The target is a bacterial ferrous iron transporter FeoA-like domain-containing protein.

Target sequence: MTLWDLKQGTSATVESFCTALQSEYRTRLSELGFHPGEQIACVLSPSLGAPKLYRVNNTVYSLDDSVASLITVA

Starting nanobody, numbered sequentially along the chain: QVQLQESGGGLVQPGGSLRLSCAASGFTSDAHTDSWVRQAPGEGREWVSSISPLLGFLYYADSVKGRFTIARDNVKNTLYLLMDSLKSDDTAVYYCARISLRNYQMSWGQGTQVTVSS

Predicted complex (target, then binder):
Amino acid sequence: MTLWDLKQGTSATVESFCTALQSEYRTRLSELGFHPGEQIACVLSPSLGAPKLYRVNNTVYSLDDSVASLITVA
Amino acid sequence: QVQLQESGGGLVQPGGSLRLSCAASGFTSDAHTDSWVRQAPGEGREWVSSISPLLGFLYYADSVKGRFTIARDNVKNTLYLLMDSLKSDDTAVYYCARISLRNYQMSWGQGTQVTVSS
């Protein structure tokens, strides 16, 4: 499943980035700890297609559908 | 508590441009994410754009991609929305919203009216 599919209050493990993800975004996410094997939690899912909030290593990030749907999780 | 105040709305012709501002005051020191949300007459709210504070990513709804630009001035604690190529469908009250990354509390401004009419 993708990170965008993760329900609020649940966690998953990062598996991979889809090759369609922009190289700039992939590099920035990797620098901030989005690596295969990392736990990621969805802490807030605002409505209306707005970006969701995810926690990795006690830091919260905002990712929209265009980014989070390109990150595979298990 | 943070207080948010929008400005810069007005009446503009189709194809025109506007810059909206959202000034933050009061308790502003929490890490946060900022967004623009709009509401057209008789419709629900529609998310427009957000800025990620730590990633530096800029996010846009499909309906505004390529026409709107979000920016934030951290020194002035001010969020901007630069709107170009305005269409009648962009007519709405535009609100800024802030979500604290510490406690997930959402704060809203009072809104500024944007009207696109020939």
């Amino acid at each position: 499943m993708t990170l965008w599919d993760l329900k609020q209050g649940t966690s998953a493990t990062v598996e991979s980035f889809c090759t369609a993800l922009q190289s700039e975004y992939r590099t920035r996410l990797s620098e901030l700890g989005f690596h295969p094997g990392e736990q990621i939690a969805c802490v807030l899912s605002p409505s209306l297609g707005a970006p969701k909030l995810y926690r990795v290593n006690n830091t919260v990030y905002s990712l929209d559908d265009s980014v989070a749907s390109l990150i595979t999780v298990a | 508590q943070v207080q948010l105040q929008e400005s810069g709305g007005g009446l503009v012709q189709p194809g025109g441009s506007l810059r909206l501002s959202c000034a933050a005051s009061g308790f502003t020191s929490d890490a946060h994410t900022d967004s623009w949300v709009r509401q057209a007459p008789g419709e629900g709210r529609e998310w427009v754009s957000s800025i990620s504070p730590l990633l530096g990513f800029l996010y846009y709804a499909d309906s505004v991609k390529g026409r709107f630009t979000i920016a934030r001035d951290n020194v002035k604690n001010t969020l901007y929305l630069l709107m170009d190529s305005l269409k009648s469908d962009d007519t709405a009250v535009y609100y800024c919203a802030r979500i604290s990354l510490r406690n997930y509390q959402m704060s809203w401004g009072q809104g500024t009216q944007v009207t696109v009419s020939s």

All structures and binding effects described here are predicted by computation, not measured in a laboratory.

What happens when Leu101Gly is made in the binder's CDR3 loop? The candidate is predicted to bind more weakly than the starting design. Leu101 rests against Leu53 and Val60, nonpolar residues on the target's strands, and the glycine version has no reliable modelled position on the target. Glycine removes the side chain and makes a loop more flexible, and either effect could contribute.

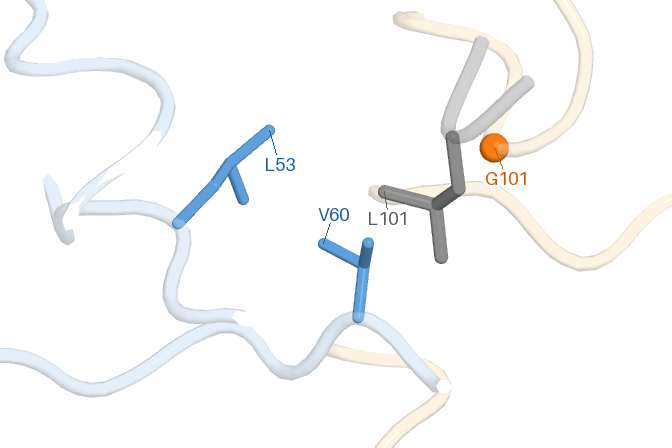
Leu101Gly laid onto the earlier design's pose, with the old side chain in gray, the new residue in orange and target Leu53 and Val60 in blue. Only one of the repeated predictions is pictured each time, with dashes for its possible hydrogen bonds; a bond that most other predictions lack is treated as absent in the text.

How does Tyr59Trp, in CDR2, compare with the starting design? Predicted affinity decreases. The binder's Tyr59 lies against target Pro51, Ser62, Leu63 and Asp64 and hydrogen bonds to the backbone of Ser62. The new complex is too uncertain to read, but tryptophan's wider ring system probably cannot reproduce both the fit and the bond.

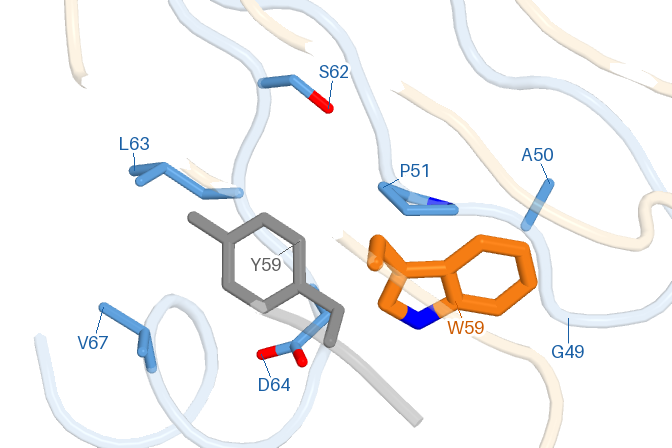
Tyr59Trp beside target Pro51, Ser62, Leu63 and Asp64.

What about Tyr59Pro at the same position? This candidate ranks worse than the starting design and cannot be placed with confidence. Proline has neither the reach of tyrosine nor a hydroxyl to offer the backbone of target Ser62. Its ring also restricts the binder's own backbone, which may add to the cost.

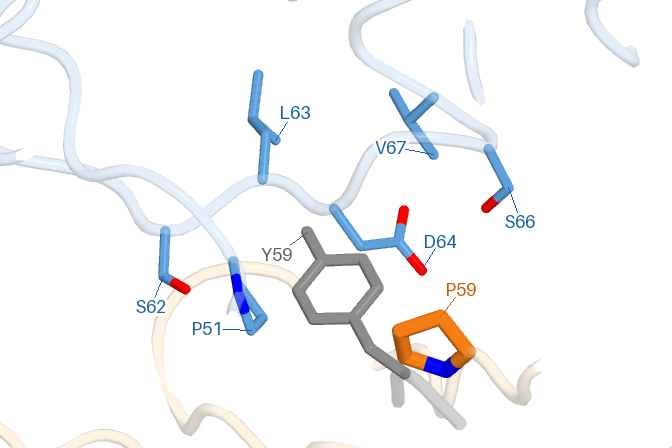
Tyr59Pro with target Pro51, Ser62, Leu63 and Asp64 nearby.

Where does Tyr59His stand? It is a poorer predicted binder than the starting design, with no dependable picture of its contacts. Histidine is aromatic and can form hydrogen bonds, but it is shorter and more polar than tyrosine. It may be unable to reach the backbone of target Ser62 while also covering Pro51 and Leu63.

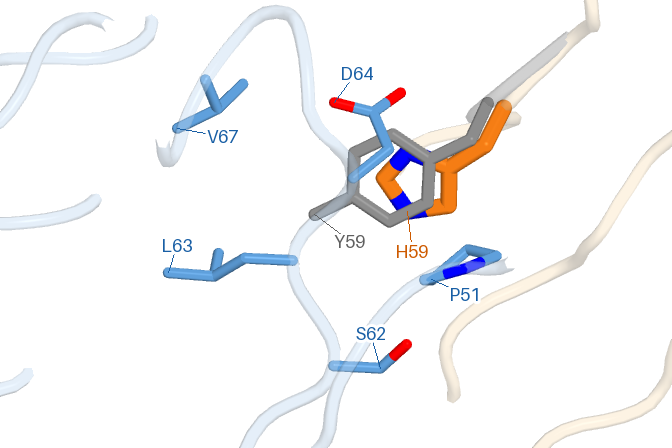
Tyr59His among target Pro51, Ser62, Leu63, Asp64 and Val67.

What does Phe57Tyr do in CDR2? The change is predicted to diminish binding, so the starting design remains the best so far. The binder's Phe57 nestles among target Tyr25, Arg28, Leu29, Leu63 and Val67, a largely nonpolar patch formed mostly by helices. The tyrosine's placement is uncertain, but its added hydroxyl may crowd this patch or be shut away from water without a bonding partner.

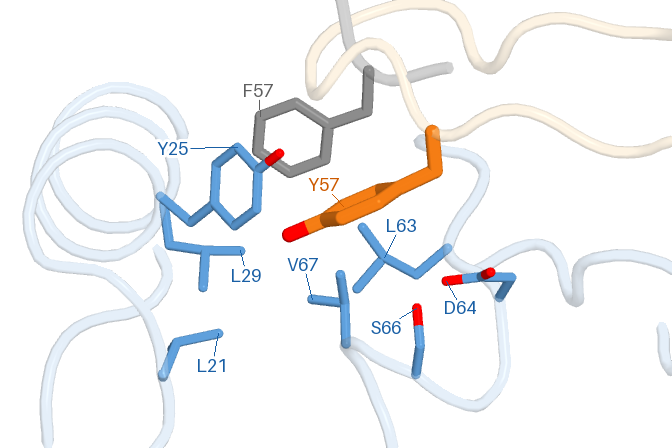
Phe57Tyr near target Tyr25, Leu29, Leu63 and Val67.

How does the design respond to Ile99Phe in CDR3? It is predicted to bind more weakly. The binder's Ile99 touches Leu44 on a target strand, whereas the phenylalanine candidate yields no trustworthy arrangement. Both side chains are hydrophobic, which suggests that the trouble lies in the size or shape of the ring.

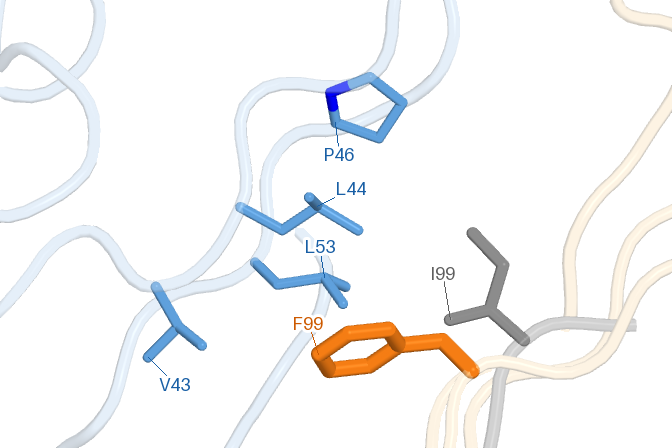
Ile99Phe with target Val43, Leu44, Pro46 and Leu53.

What is the effect of Leu58Arg in CDR2? Predicted affinity is essentially unchanged, and the change is not kept. The binder's Leu58 only grazes target Tyr25, and arginine finds no lasting contact. A position so marginal to the interface can apparently trade a nonpolar side chain for a charged one with little consequence.

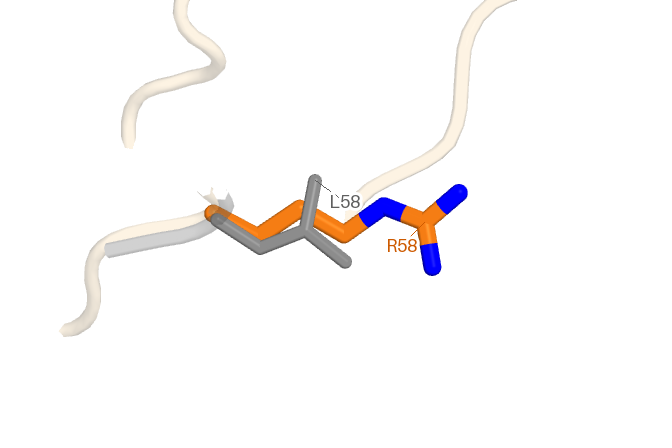
Leu58Arg, with no target residue close enough to be drawn.

How does Ile99Tyr fare in CDR3? It ranks worse than the starting design. Isoleucine's contact with target Leu44 gives way to a complex that cannot be modelled reliably. Since phenylalanine also loses here, the hydroxyl is unlikely to be the whole problem, and the site seems to prefer a compact aliphatic side chain to an aromatic ring.

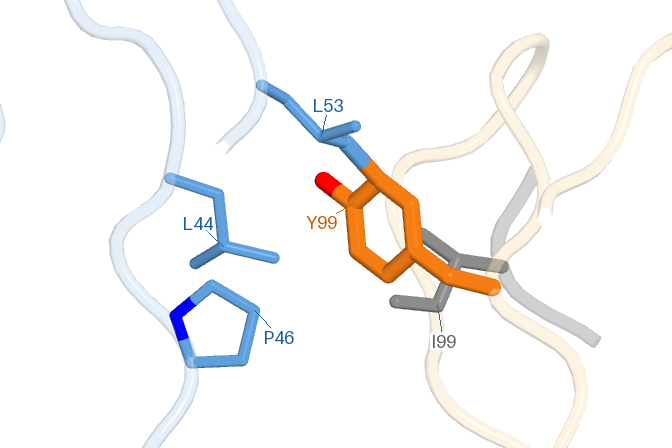
Ile99Tyr beside target Leu44, Pro46 and Leu53.

What follows from Leu55Ala in CDR2? Predicted affinity decreases relative to the starting design. The binder's Leu55 spans Leu29 and Leu32 on a target helix and Tyr61 and Leu63 on a target strand. Alanine's contacts cannot be assigned, but a methyl group is probably too short to fill that hydrophobic space.

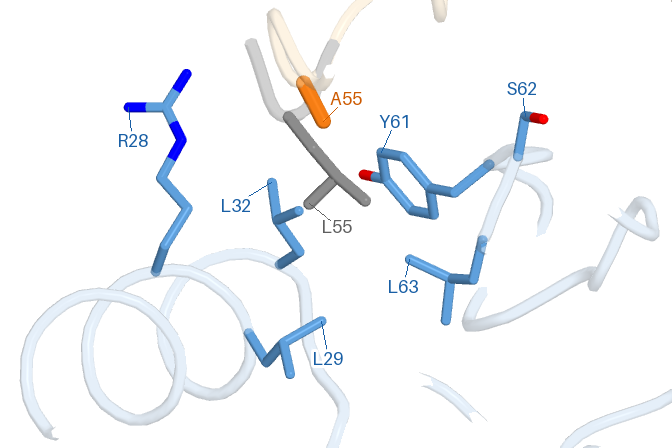
Leu55Ala amid target Leu29, Leu32, Tyr61 and Leu63.

What does Tyr59Ala do in CDR2? It makes a poorer predicted binder than the starting design and leaves the binding arrangement unresolved. Alanine lacks both the ring that covers the target around Pro51 and the hydroxyl that can bond to Ser62. Together with tryptophan, proline and histidine, it suggests that this site depends on tyrosine's particular combination of shape and hydrogen bonding.

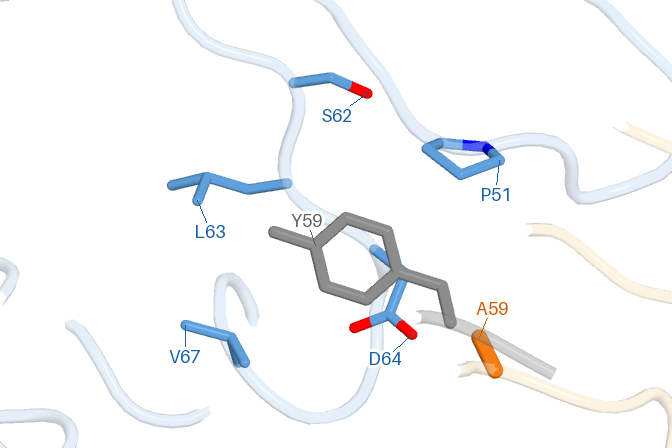
Tyr59Ala facing target Pro51, Ser62, Leu63, Asp64 and Val67.

How does Tyr104Glu, in CDR3, affect the design? It is predicted to diminish binding, and the starting design stays in place. The binder's Tyr104 leans on target Val43, Leu53 and Val60 and hydrogen bonds to Arg55. Glutamate could in principle pair with that arginine, but no convincing complex emerges. A charged group is probably a poor substitute for a ring against the nonpolar neighbours.

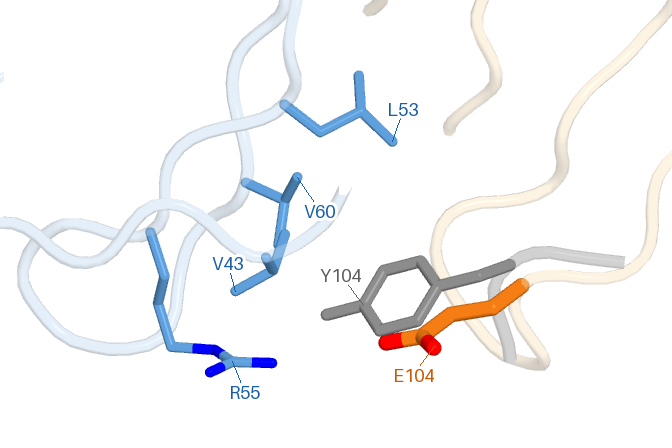
Tyr104Glu laid onto the earlier design's pose, with target Val43, Leu53, Arg55 and Val60.

What happens with Ser52Asp in CDR2? The candidate is predicted to bind far more tightly and becomes the best design so far. The binder's Ser52 only brushes target Ser62, whereas Asp52 sits against it and hydrogen bonds to both its backbone and its side chain. Aspartate reaches farther than serine, and its carboxylate is a good hydrogen bond acceptor, so the gain plausibly comes from turning a near miss into a polar anchor on the target strand. Asp52 is carried forward.

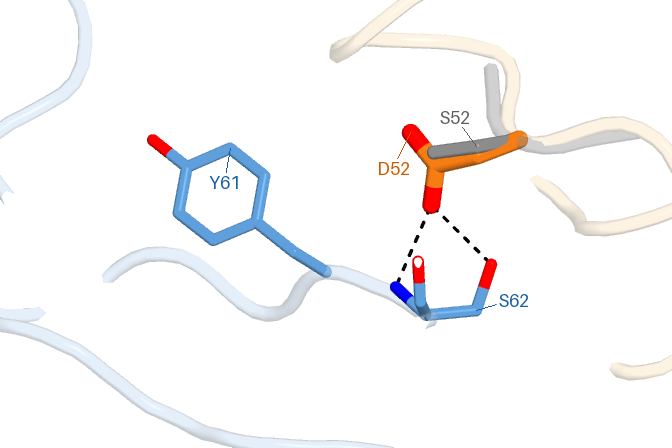
Ser52Asp next to target Tyr61 and Ser62.

With Asp52 in place, what does Ala31Ile do in CDR1? Predicted affinity increases, so the best design so far now carries both Ile31 and Asp52. Neither alanine nor isoleucine keeps a consistent contact with the target, and elsewhere the binder's framework residue Trp47 loses its contact with target Leu48. The contacts do not explain this improvement.

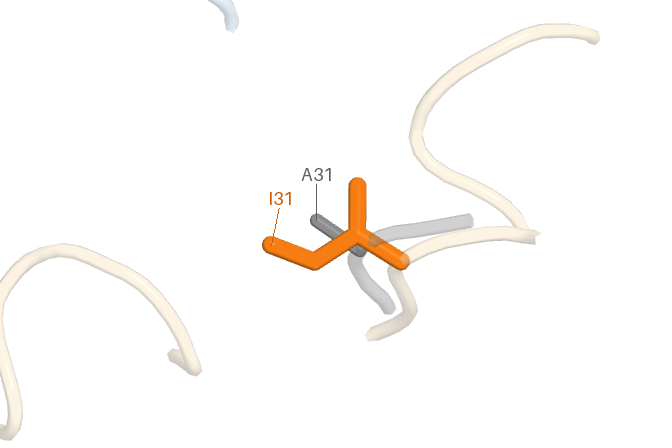
Ala31Ile, with no target residue near enough to appear.

How does Asp52Tyr, in CDR2, compare with that design? It ranks far worse, and Asp52 stays. The change removes the carboxylate that bonds to target Ser62, and the model no longer settles on a credible complex. Tyrosine is much bulkier than either serine or aspartate, and probably holds its hydroxyl too far out to make the same bonds.

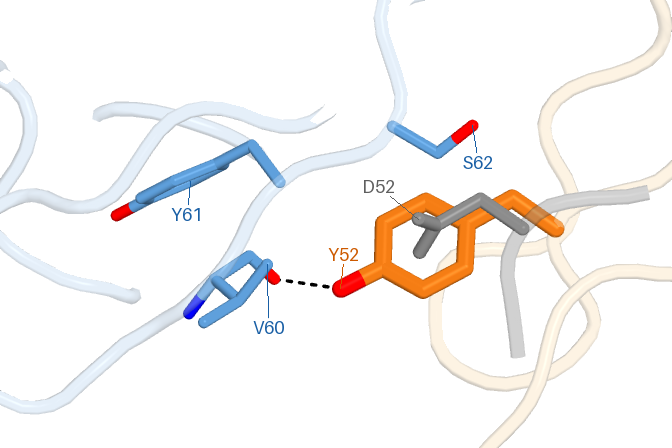
Asp52Tyr alongside target Val60, Tyr61 and Ser62.

What comes of Leu101Trp in CDR3? This candidate is a much poorer predicted binder than the best design so far. Tryptophan still meets target Leu53 and Val60, but contacts shift over in CDR2. The binder's Leu54 trades target Tyr61 for Leu32, its Leu55 loses target Leu63, and its Phe57 loses target Leu29. The larger ring may nudge the whole binder out of its fit, even though the local contacts survive.

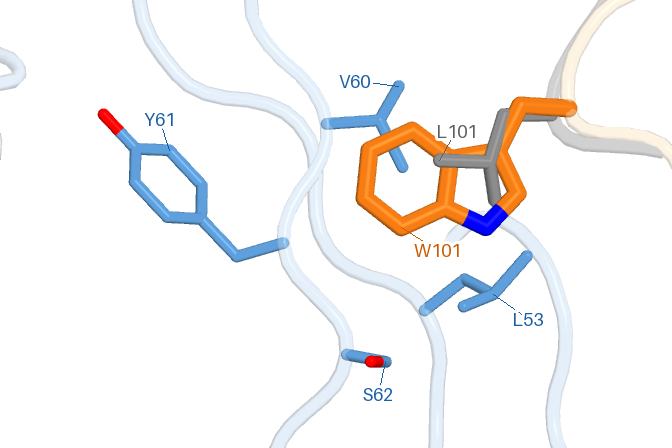
Leu101Trp with target Leu53, Val60, Tyr61 and Ser62.

Where does Leu55Phe, in CDR2, leave the design? Predicted affinity decreases sharply, and the change is dropped. In the best design so far, Leu55 contacts target Leu29, Leu32, Tyr61 and Leu63 and also makes a backbone hydrogen bond to Arg28. Phenylalanine keeps that bond and now presses on Arg28, but it loses Tyr61, while the binder's Phe57 loses target Leu29. The ring seems to sit differently from leucine and to disturb its neighbour.

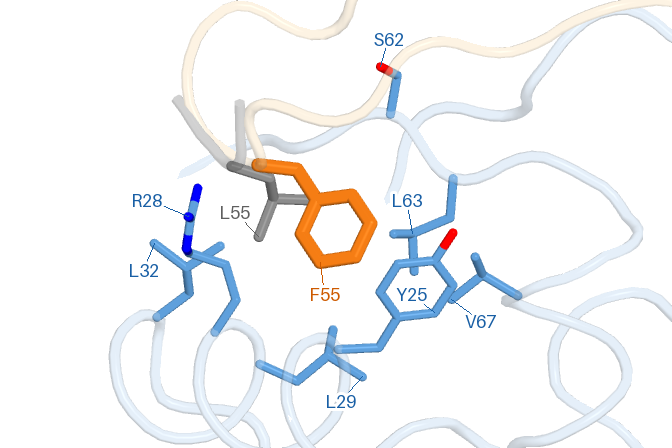
Leu55Phe among target Arg28, Leu29, Leu32 and Leu63.

And what does Leu55Trp do at that position? The candidate is predicted to bind far more weakly than the best design so far. Leucine's contacts between the target's helix and strand are replaced by an arrangement too uncertain to interpret. With alanine smaller, phenylalanine and tryptophan larger, and all of them ranking worse, the space appears closely matched to leucine.

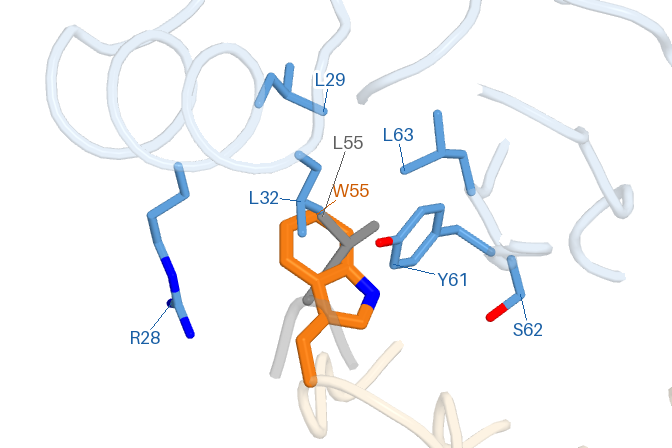
Leu55Trp near target Arg28, Leu29, Leu32, Tyr61 and Leu63.

The best design overall carries Ala31Ile and Ser52Asp. Its modelled interface is confident, and it is predicted to bind far more tightly than the starting nanobody.

Final sequence: QVQLQESGGGLVQPGGSLRLSCAASGFTSDIHTDSWVRQAPGEGREWVSSIDPLLGFLYYADSVKGRFTIARDNVKNTLYLLMDSLKSDDTAVYYCARISLRNYQMSWGQGTQVTVSS

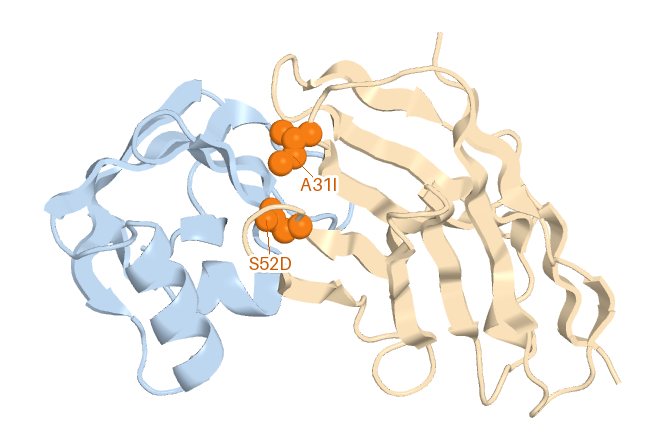
The whole final complex, with the target in pale blue, the binder in pale orange and the changed side chains, Ile31 and Asp52, as orange spheres.

Against this target, the predictions favor well-placed hydrogen bonds to Ser62 surrounded by closely fitted nonpolar contacts. In the binder's CDR2, that means aspartate at 52 and tyrosine at 59 to engage target Ser62, with leucine at 55 and phenylalanine at 57 against the patch around target Leu29 and Leu63. In CDR3, they favor isoleucine at 99 against target Leu44, leucine at 101 against target Leu53 and Val60, and tyrosine at 104, which combines nonpolar contact with a bond to target Arg55. The binder's Trp47, Ser50 and Leu54 also touch the target, though no alternatives are tested there. Isoleucine is favored at binder position 31 for no evident reason, and position 58 tolerates arginine.

The predictions disfavor stripping the side chains at binder positions 55, 59 and 101, introducing aromatic rings at 52, 55, 99 or 101, adding a hydroxyl at 57, putting glutamate at 104, and exchanging Tyr59 even for histidine or tryptophan. They favor keeping the side chains that already fit and giving a residue that falls just short of a polar partner the reach to bond with it.